# Tuning a helical minibinder against a DUF1476 protein

The target is a DUF1476 domain-containing protein from Pseudomonadota: MSSFDDRKKGFEGKFAHDEEAIFKINAKRNKLLGEWVADKLKKTDKDKEDYILEVIKSDMVEPGDEDVFRKIKNDLLQAGFENIDEEIKNKMNELMEAAKKAFS

The starting design is an 89-residue minibinder: SREQLRRGQRILRSLRRLRRNYDEREQERLKRQLMRLVREGGFGEEVMERLERLERGLREAGGEERREVIEEIIRYMMEATILAIILLR

Modelled complex:
Amino acid sequence: MSSFDDRKKGFEGKFAHDEEAIFKINAKRNKLLGEWVADKLKKTDKDKEDYILEVIKSDMVEPGDEDVFRKIKNDLLQAGFENIDEEIKNKMNELMEAAKKAFS
Amino acid sequence: SREQLRRGQRILRSLRRLRRNYDEREQERLKRQLMRLVREGGFGEEVMERLERLERGLREAGGEERREVIEEIIRYMMEATILAIILLR
């Protein structure tokens, strides 16, 4: 009983720390992703900052990457980009790796 | 701002304590503090919308399901606080 309690406390502490780190990495990835798309849309200064916030907001209502992907795709399609699904998915993966390095 | 970052860090520490020892009054107090912070960050509507959905689910849940929804609410509050800290620095 005490052995399980000790392991549980240690696991919960480590898990909570890892969970926060993973969330920070994801938040950084979304910020980098918003920057990339804002640059493609030729947004600067406040318009760029506002766009980055829009990308981050798209992930806050529902869990998962689907809402972020859909928002970015729709924004780029409206700006005239075509055949962009693979490019977006590849960039999301690339920026996830960059975000991980920023916190390692 | 540094003051906003300090407030965010305090909220996060209090949420960690709440996660270990749940208290409904403390959750409501921390929710009010969190909402002030995220409104300053420009994403208060999104956070409130998600929290209201979770809180509706809490009223309908019982037993173990209720504990799971409480855990989800606290986790989301921690995530929103972390995001505010990242965006406001």

The site on the target has an acidic edge at Glu19 and Glu20, a hydrophobic patch formed by Phe23, Ile56 and Met60, and a loop from Val61 to Pro63. The binder meets the acidic edge with Arg16 and Arg19 from helix 1 and Arg75 from helix 4. Helix 4 also covers the patch, while helix 3 runs past target Lys57 and Val61. All structures here are predicted, and the binding outcomes are computed from them rather than measured.

## Step 1: M78Y

M78Y is predicted to impair binding. Met78, on binder helix 4, rests against target Glu20, and a rigid ring may fit there less easily than a flexible chain. The variant has no reliable placement to check this against, and the starting design stays.

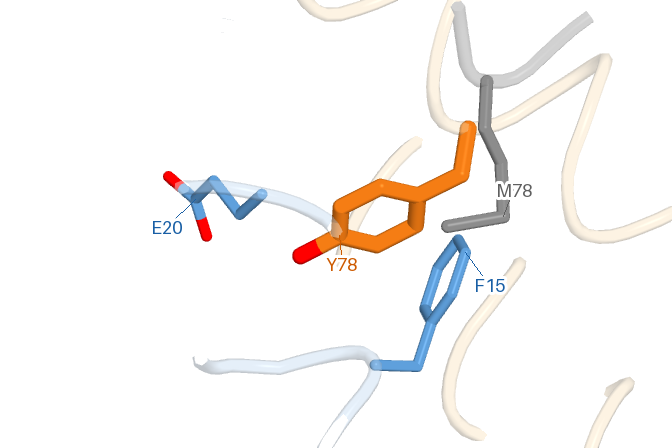
M78Y beside target Phe15 and Glu20, with the old side chain gray, the new one orange and target residues blue. These views use one predicted model apiece and draw its polar contacts as dashes; the description keeps to bonds found in a majority of the models.

## Step 2: L12P/L87N

With L12P/L87N, computed binding goes down sharply. Binder Leu12 only grazes target Glu20, while Leu87 sits against target Ile56. Proline probably distorts helix 1, and asparagine is a poor partner for isoleucine, but the pose is uncertain and either could be responsible.

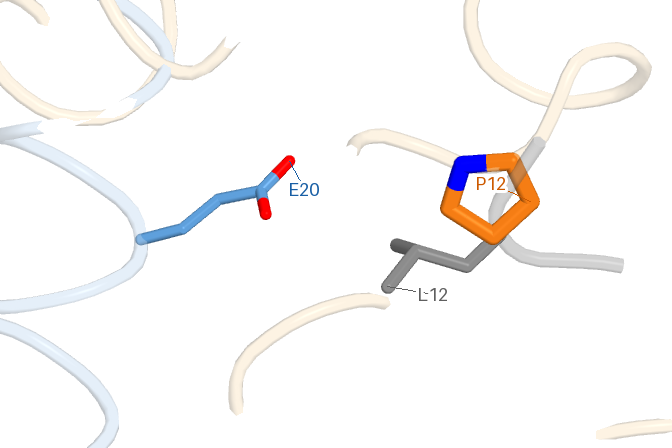
L12P near target Glu20, with the variant laid onto the earlier pose.

## Step 3: R16N/F43M

The R16N/F43M variant is predicted to bind more weakly. Binder Arg16 forms a salt bridge with target Glu20, which neutral asparagine cannot replace. Phe43, on helix 3, lies against target Lys57 and Met60, and methionine may cover them less well. No dependable pose shows what the replacements do.

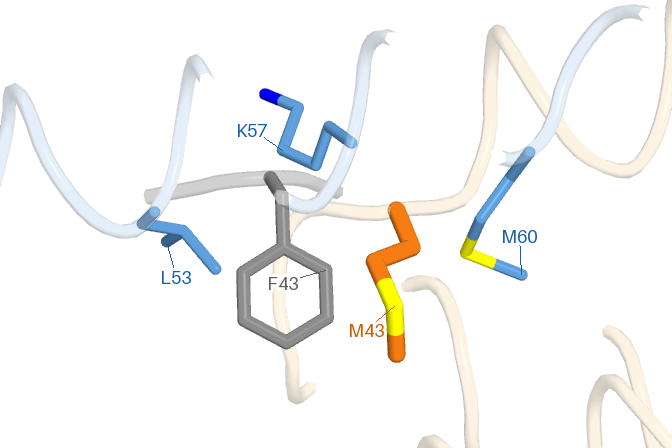
F43M with target Leu53, Lys57 and Met60.

## Step 4: R16E/V47W

Predicted binding is far weaker with R16E/V47W. An acid replaces the partner of target Glu20, and a bulky indole replaces binder Val47, which just reaches target Met60. Repulsion and crowding are both plausible, though the complex is too uncertain to show either.

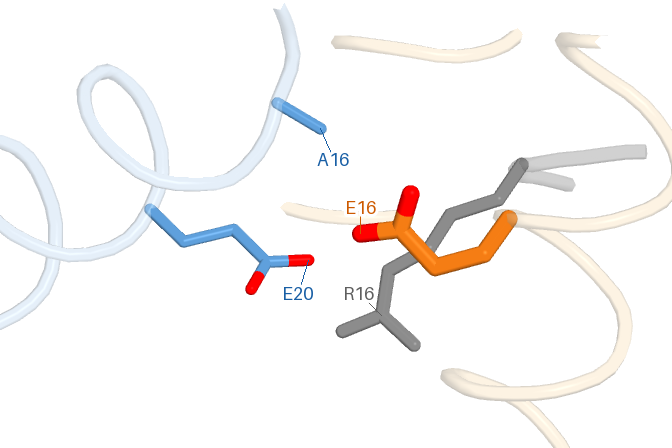
R16E beside target Ala16 and Glu20.

## Step 5: R16Y/R50F

R16Y/R50F is predicted to diminish binding greatly. Tyrosine lacks the charge that pairs binder Arg16 with target Glu20. Binder Arg50 only skims target Met60, Val61 and Pro63, and without a trustworthy pose the phenylalanine's share of the loss is unclear.

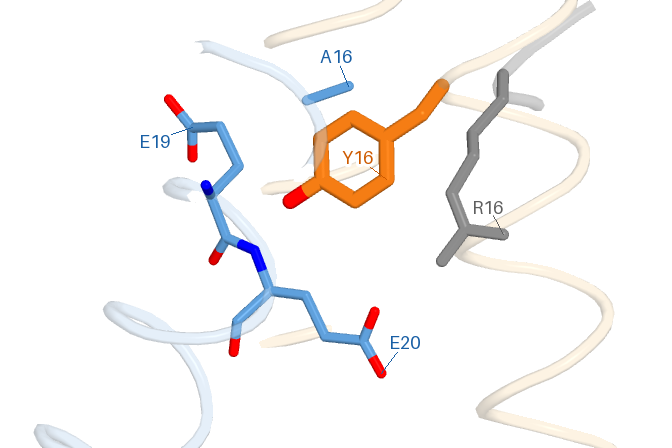
R16Y with target Ala16, Glu19 and Glu20.

## Step 6: L12N

Computed binding goes down with L12N. The marginal contact between binder Leu12 and target Glu20 hardly explains this, and the variant cannot be placed reliably. Asparagine is a poorer helix former than leucine, so the cost may lie within helix 1.

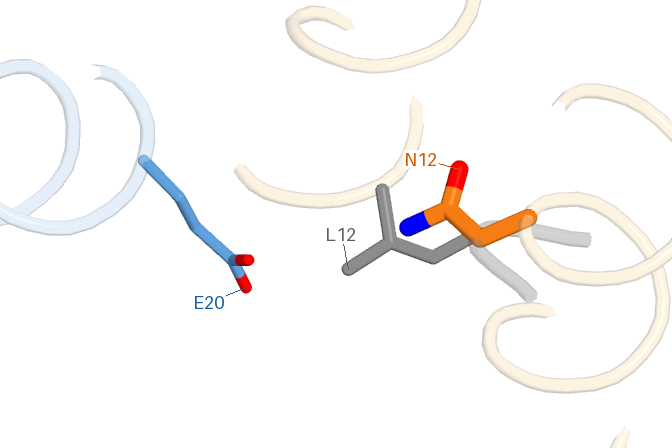
L12N near target Glu20.

## Step 7: R16E

On its own, R16E is predicted to impair binding severely. The new pose is uncertain, but the likely cause is that the salt bridge to target Glu20 gives way to repulsion between acids. Charge reversal alone is therefore enough for a large loss, which leaves the effect of V47W in step 4 unknown.

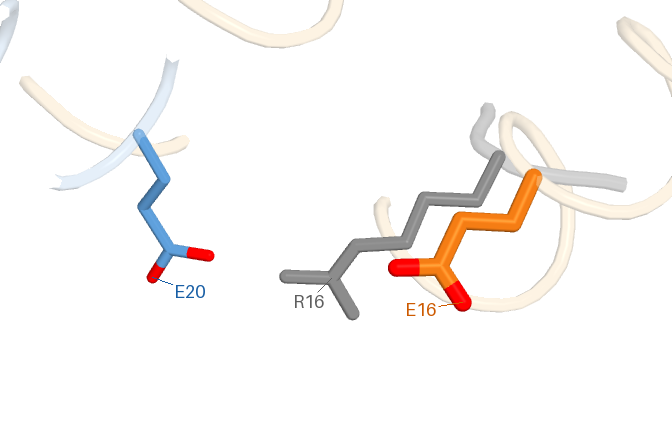
R16E next to target Glu20.

## Step 8: E79K

E79K is predicted to boost binding greatly. On helix 4, Glu79 leans on target Phe23. Lysine keeps that contact, reaches target Met60 and hydrogen-bonds to the backbone of target Asp59. It seems to suit this spot because its methylenes can cross the hydrophobic patch and deliver a positive tip to an acidic neighbour.

Elsewhere, binder Leu12 settles against target Glu20, and binder Glu49 and Arg50 against target Val61, while binder Leu83 leaves target Phe23. This becomes the best design so far.

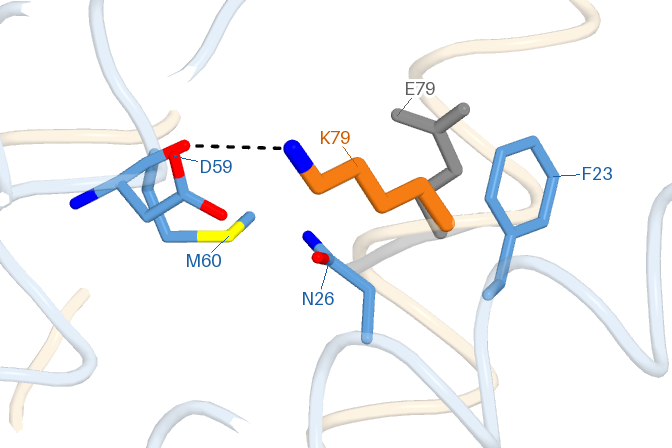
E79K among target Phe23, Asn26, Asp59 and Met60.

## Step 9: L12H/I86Y

Adding L12H/I86Y leaves predicted binding about the same. His12 stays against target Glu20, as leucine does, and adds a hydrogen bond to it. On helix 4, Ile86 touches target Lys24, whereas Tyr86 lies on target Ala27, Lys28 and Lys31. Binder Met78 gains target Phe23 but binder Leu87 loses target Ile56, so the changes may cancel. Neither mutation is kept.

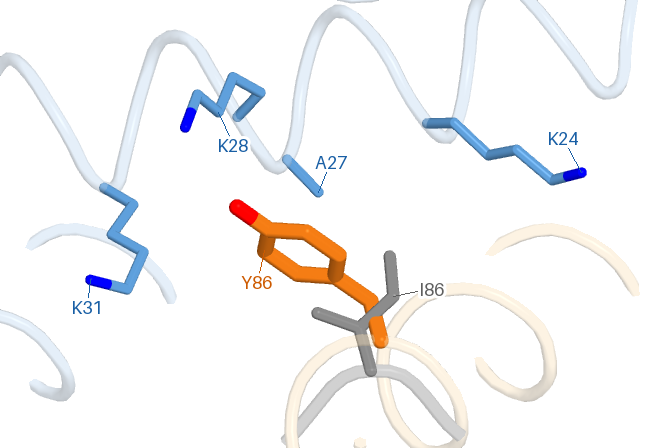
I86Y with target Lys24, Ala27, Lys28 and Lys31.

## Step 10: L12H/G41L

Computed binding is essentially unchanged by L12H/G41L. Histidine trades leucine's packing against target Glu20 for a hydrogen bond, and position 41 on helix 2 only brushes target Leu53 either way.

The binder shifts, bringing its Phe43 onto target Leu53 and its Ile86 onto target Ala27. In exchange, its Arg19 loses the salt bridge to target Glu19, its Glu46 and Glu49 leave target Val61, and its Arg16 nears the like charge of target Lys24. The design with E79K alone stays.

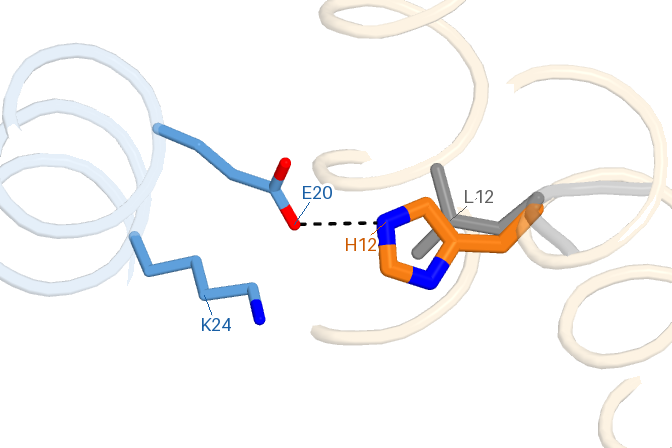
L12H near target Glu20 and Lys24, with the old binder laid onto the new pose.

## Step 11: Y76M/M78Y

The Y76M/M78Y variant is predicted to bind much more weakly. Tyr76, on helix 4, lies against target Met60 and hydrogen-bonds to its backbone, a bond that methionine cannot reproduce. That loss probably matters, but M78Y is unfavorable alone in step 1, and no convincing pose helps divide the cost.

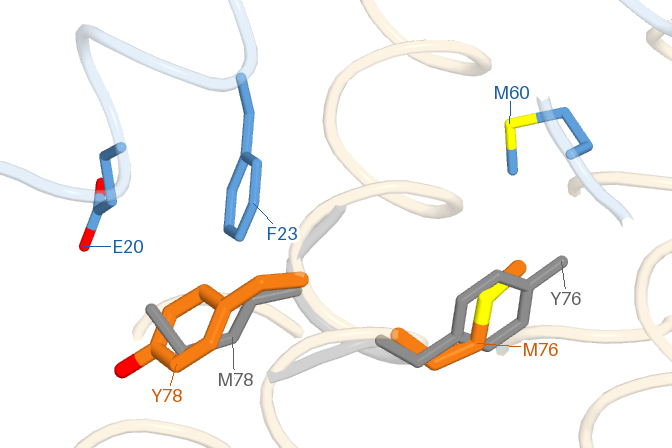
Y76M/M78Y with target Glu20, Phe23 and Met60, the variant laid onto the earlier pose.

## Step 12: G57R/L83A

With G57R/L83A, computed binding goes up. Position 57, on binder helix 3, makes no lasting target contact before or after. Binder Leu83 presses on target Ile56 and Met60, whereas alanine scarcely reaches target Ala27 and Met60.

Binder Met78 gains target Phe23 as binder Arg75 loses it, Ile86 moves from target Lys24 to Ala27, and Glu46 loses its salt bridge to target Lys57. The smaller residue may let helix 4 reseat, or replacing glycine may steady helix 3, and neither idea is tested alone. Both mutations join E79K in the best design so far.

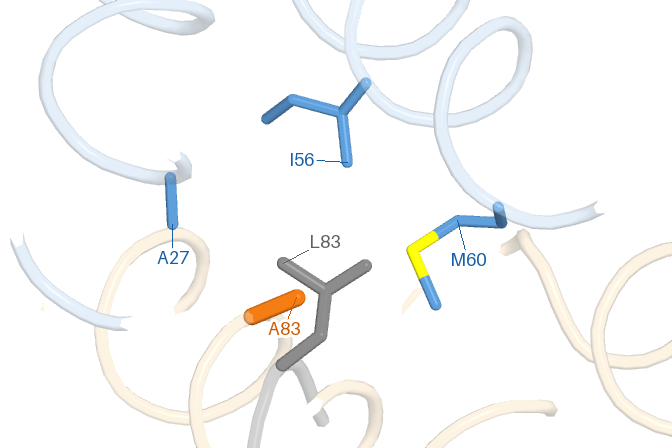
L83A with target Ala27, Ile56 and Met60.

## Step 13: A80Y

Predicted binding is much weaker with A80Y. On helix 4, Ala80 only just meets target Met60, and tyrosine makes fuller contact. Binder Arg75 regains target Phe23, and Lys79 hydrogen-bonds to the target's Met60 backbone.

However, binder Phe43 loses target Met60, binder Glu46 no longer packs against target Lys57 and Val61, and binder Arg16 approaches target Lys24. The ring appears to win its contact at the expense of helix 3, and alanine stays.

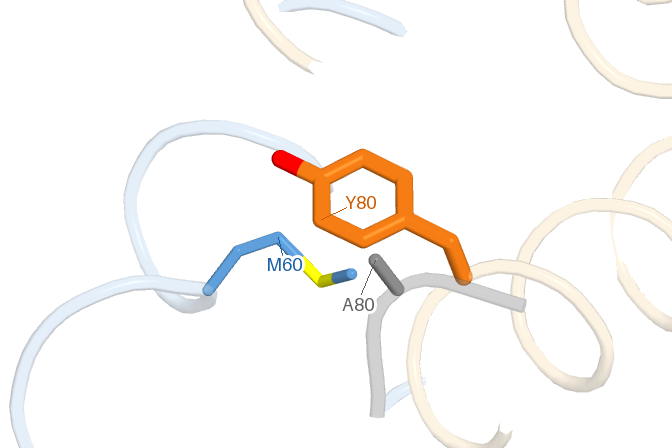
A80Y beside target Met60.

## Step 14: G41L/I82F

G41L/I82F is predicted to improve binding. Leu41, like glycine, remains at the fringe of target Leu53. On helix 4, Phe82 meets the same target residues as isoleucine, namely Glu20, Phe23 and Lys24, perhaps covering them more fully. Binder Arg75, Ile86 and Leu87 gain contact with target Phe23, Lys28 and Leu53, respectively.

The ring is a tempting explanation, but neither mutation is tested alone. Both are carried into the best design so far.

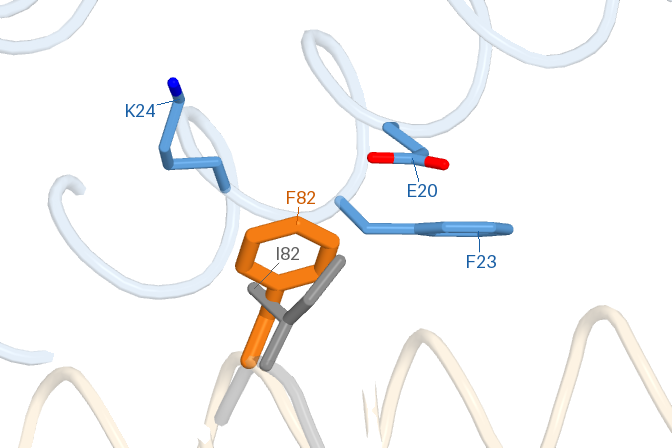
I82F with target Glu20, Phe23 and Lys24.

## Step 15: E60R

E60R makes no appreciable difference to computed binding. Neither side chain at this helix 3 position engages the target consistently, which probably explains why the charge reversal is tolerated. The mutation is not kept.

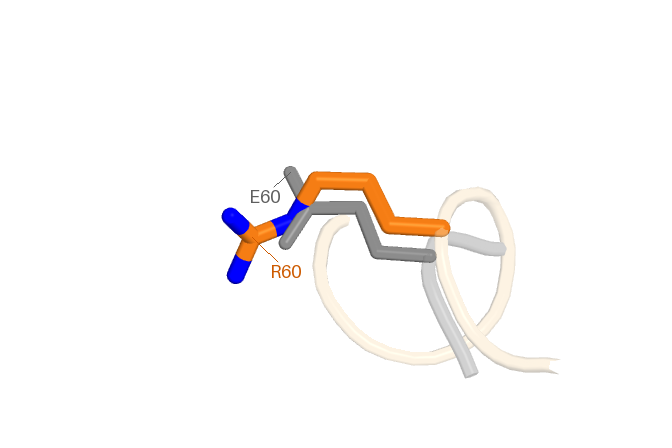
E60R on the binder, with no target residue close enough to draw.

## Step 16: R53A/A80K

Computed binding goes down steeply with R53A/A80K. Binder Arg53, on helix 3, holds the target loop through a hydrogen bond to the Val61 backbone and a salt bridge with Glu62, and alanine's side chain can make neither. Lys80 may also crowd the space by target Met60, as tyrosine seems to. The pose is unreliable and the causes cannot be separated, and both mutations are dropped.

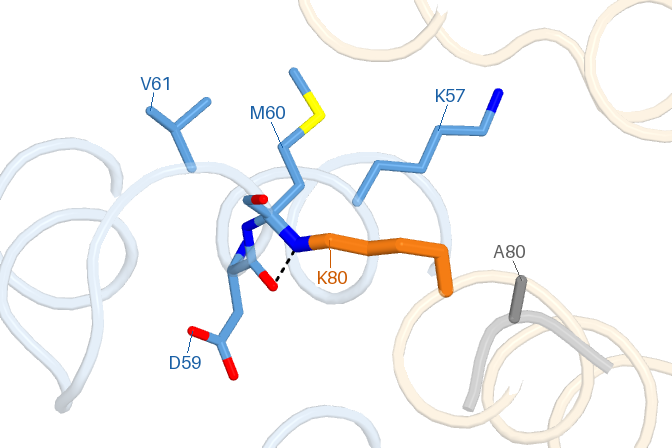
A80K with target Lys57, Asp59, Met60 and Val61.

## The final design

The best design overall comes from step 14. It carries G41L/G57R/E79K/I82F/L83A and is predicted to bind far more tightly than the start.

Its sequence is: SREQLRRGQRILRSLRRLRRNYDEREQERLKRQLMRLVRELGFGEEVMERLERLERRLREAGGEERREVIEEIIRYMMKATFAAIILLR

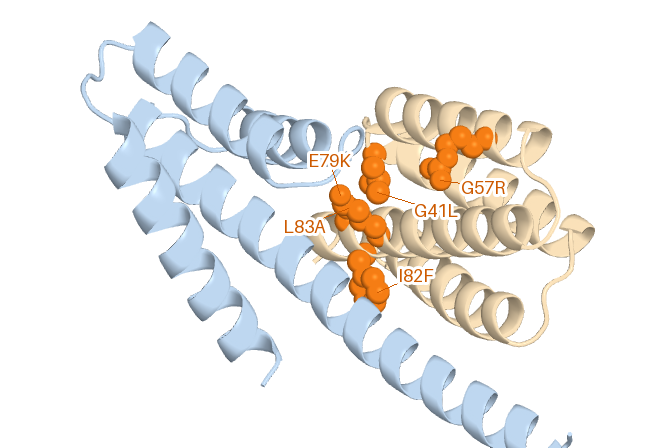
The final complex, with the target pale blue, the binder pale orange and side chains that differ from the start as orange spheres.

## What this target wants

The predictions favor positive side chains facing the target's acids: binder Arg16 for Glu20, Arg19 and Arg75 for Glu19, and Arg53 for Glu62. The clearest single gain is binder Lys79, which in the final model crosses target Phe23 and Met60 and forms a salt bridge with Asp59.

Around the hydrophobic patch, they favor nonpolar and aromatic cover. Binder Met78 and Phe82 lie on target Phe23, binder Phe43 and Tyr76 on target Met60, and binder Leu87 on target Leu53 and Ile56. Small residues have a place too, with alanine preferred at binder position 80 and, alongside G57R, at 83.

On the binder, the predictions disfavor an acid at 16 or 79, bulk at 80, tyrosine at 78 and poor helix formers at 12. A new contact is best judged together with whatever it displaces elsewhere in the interface.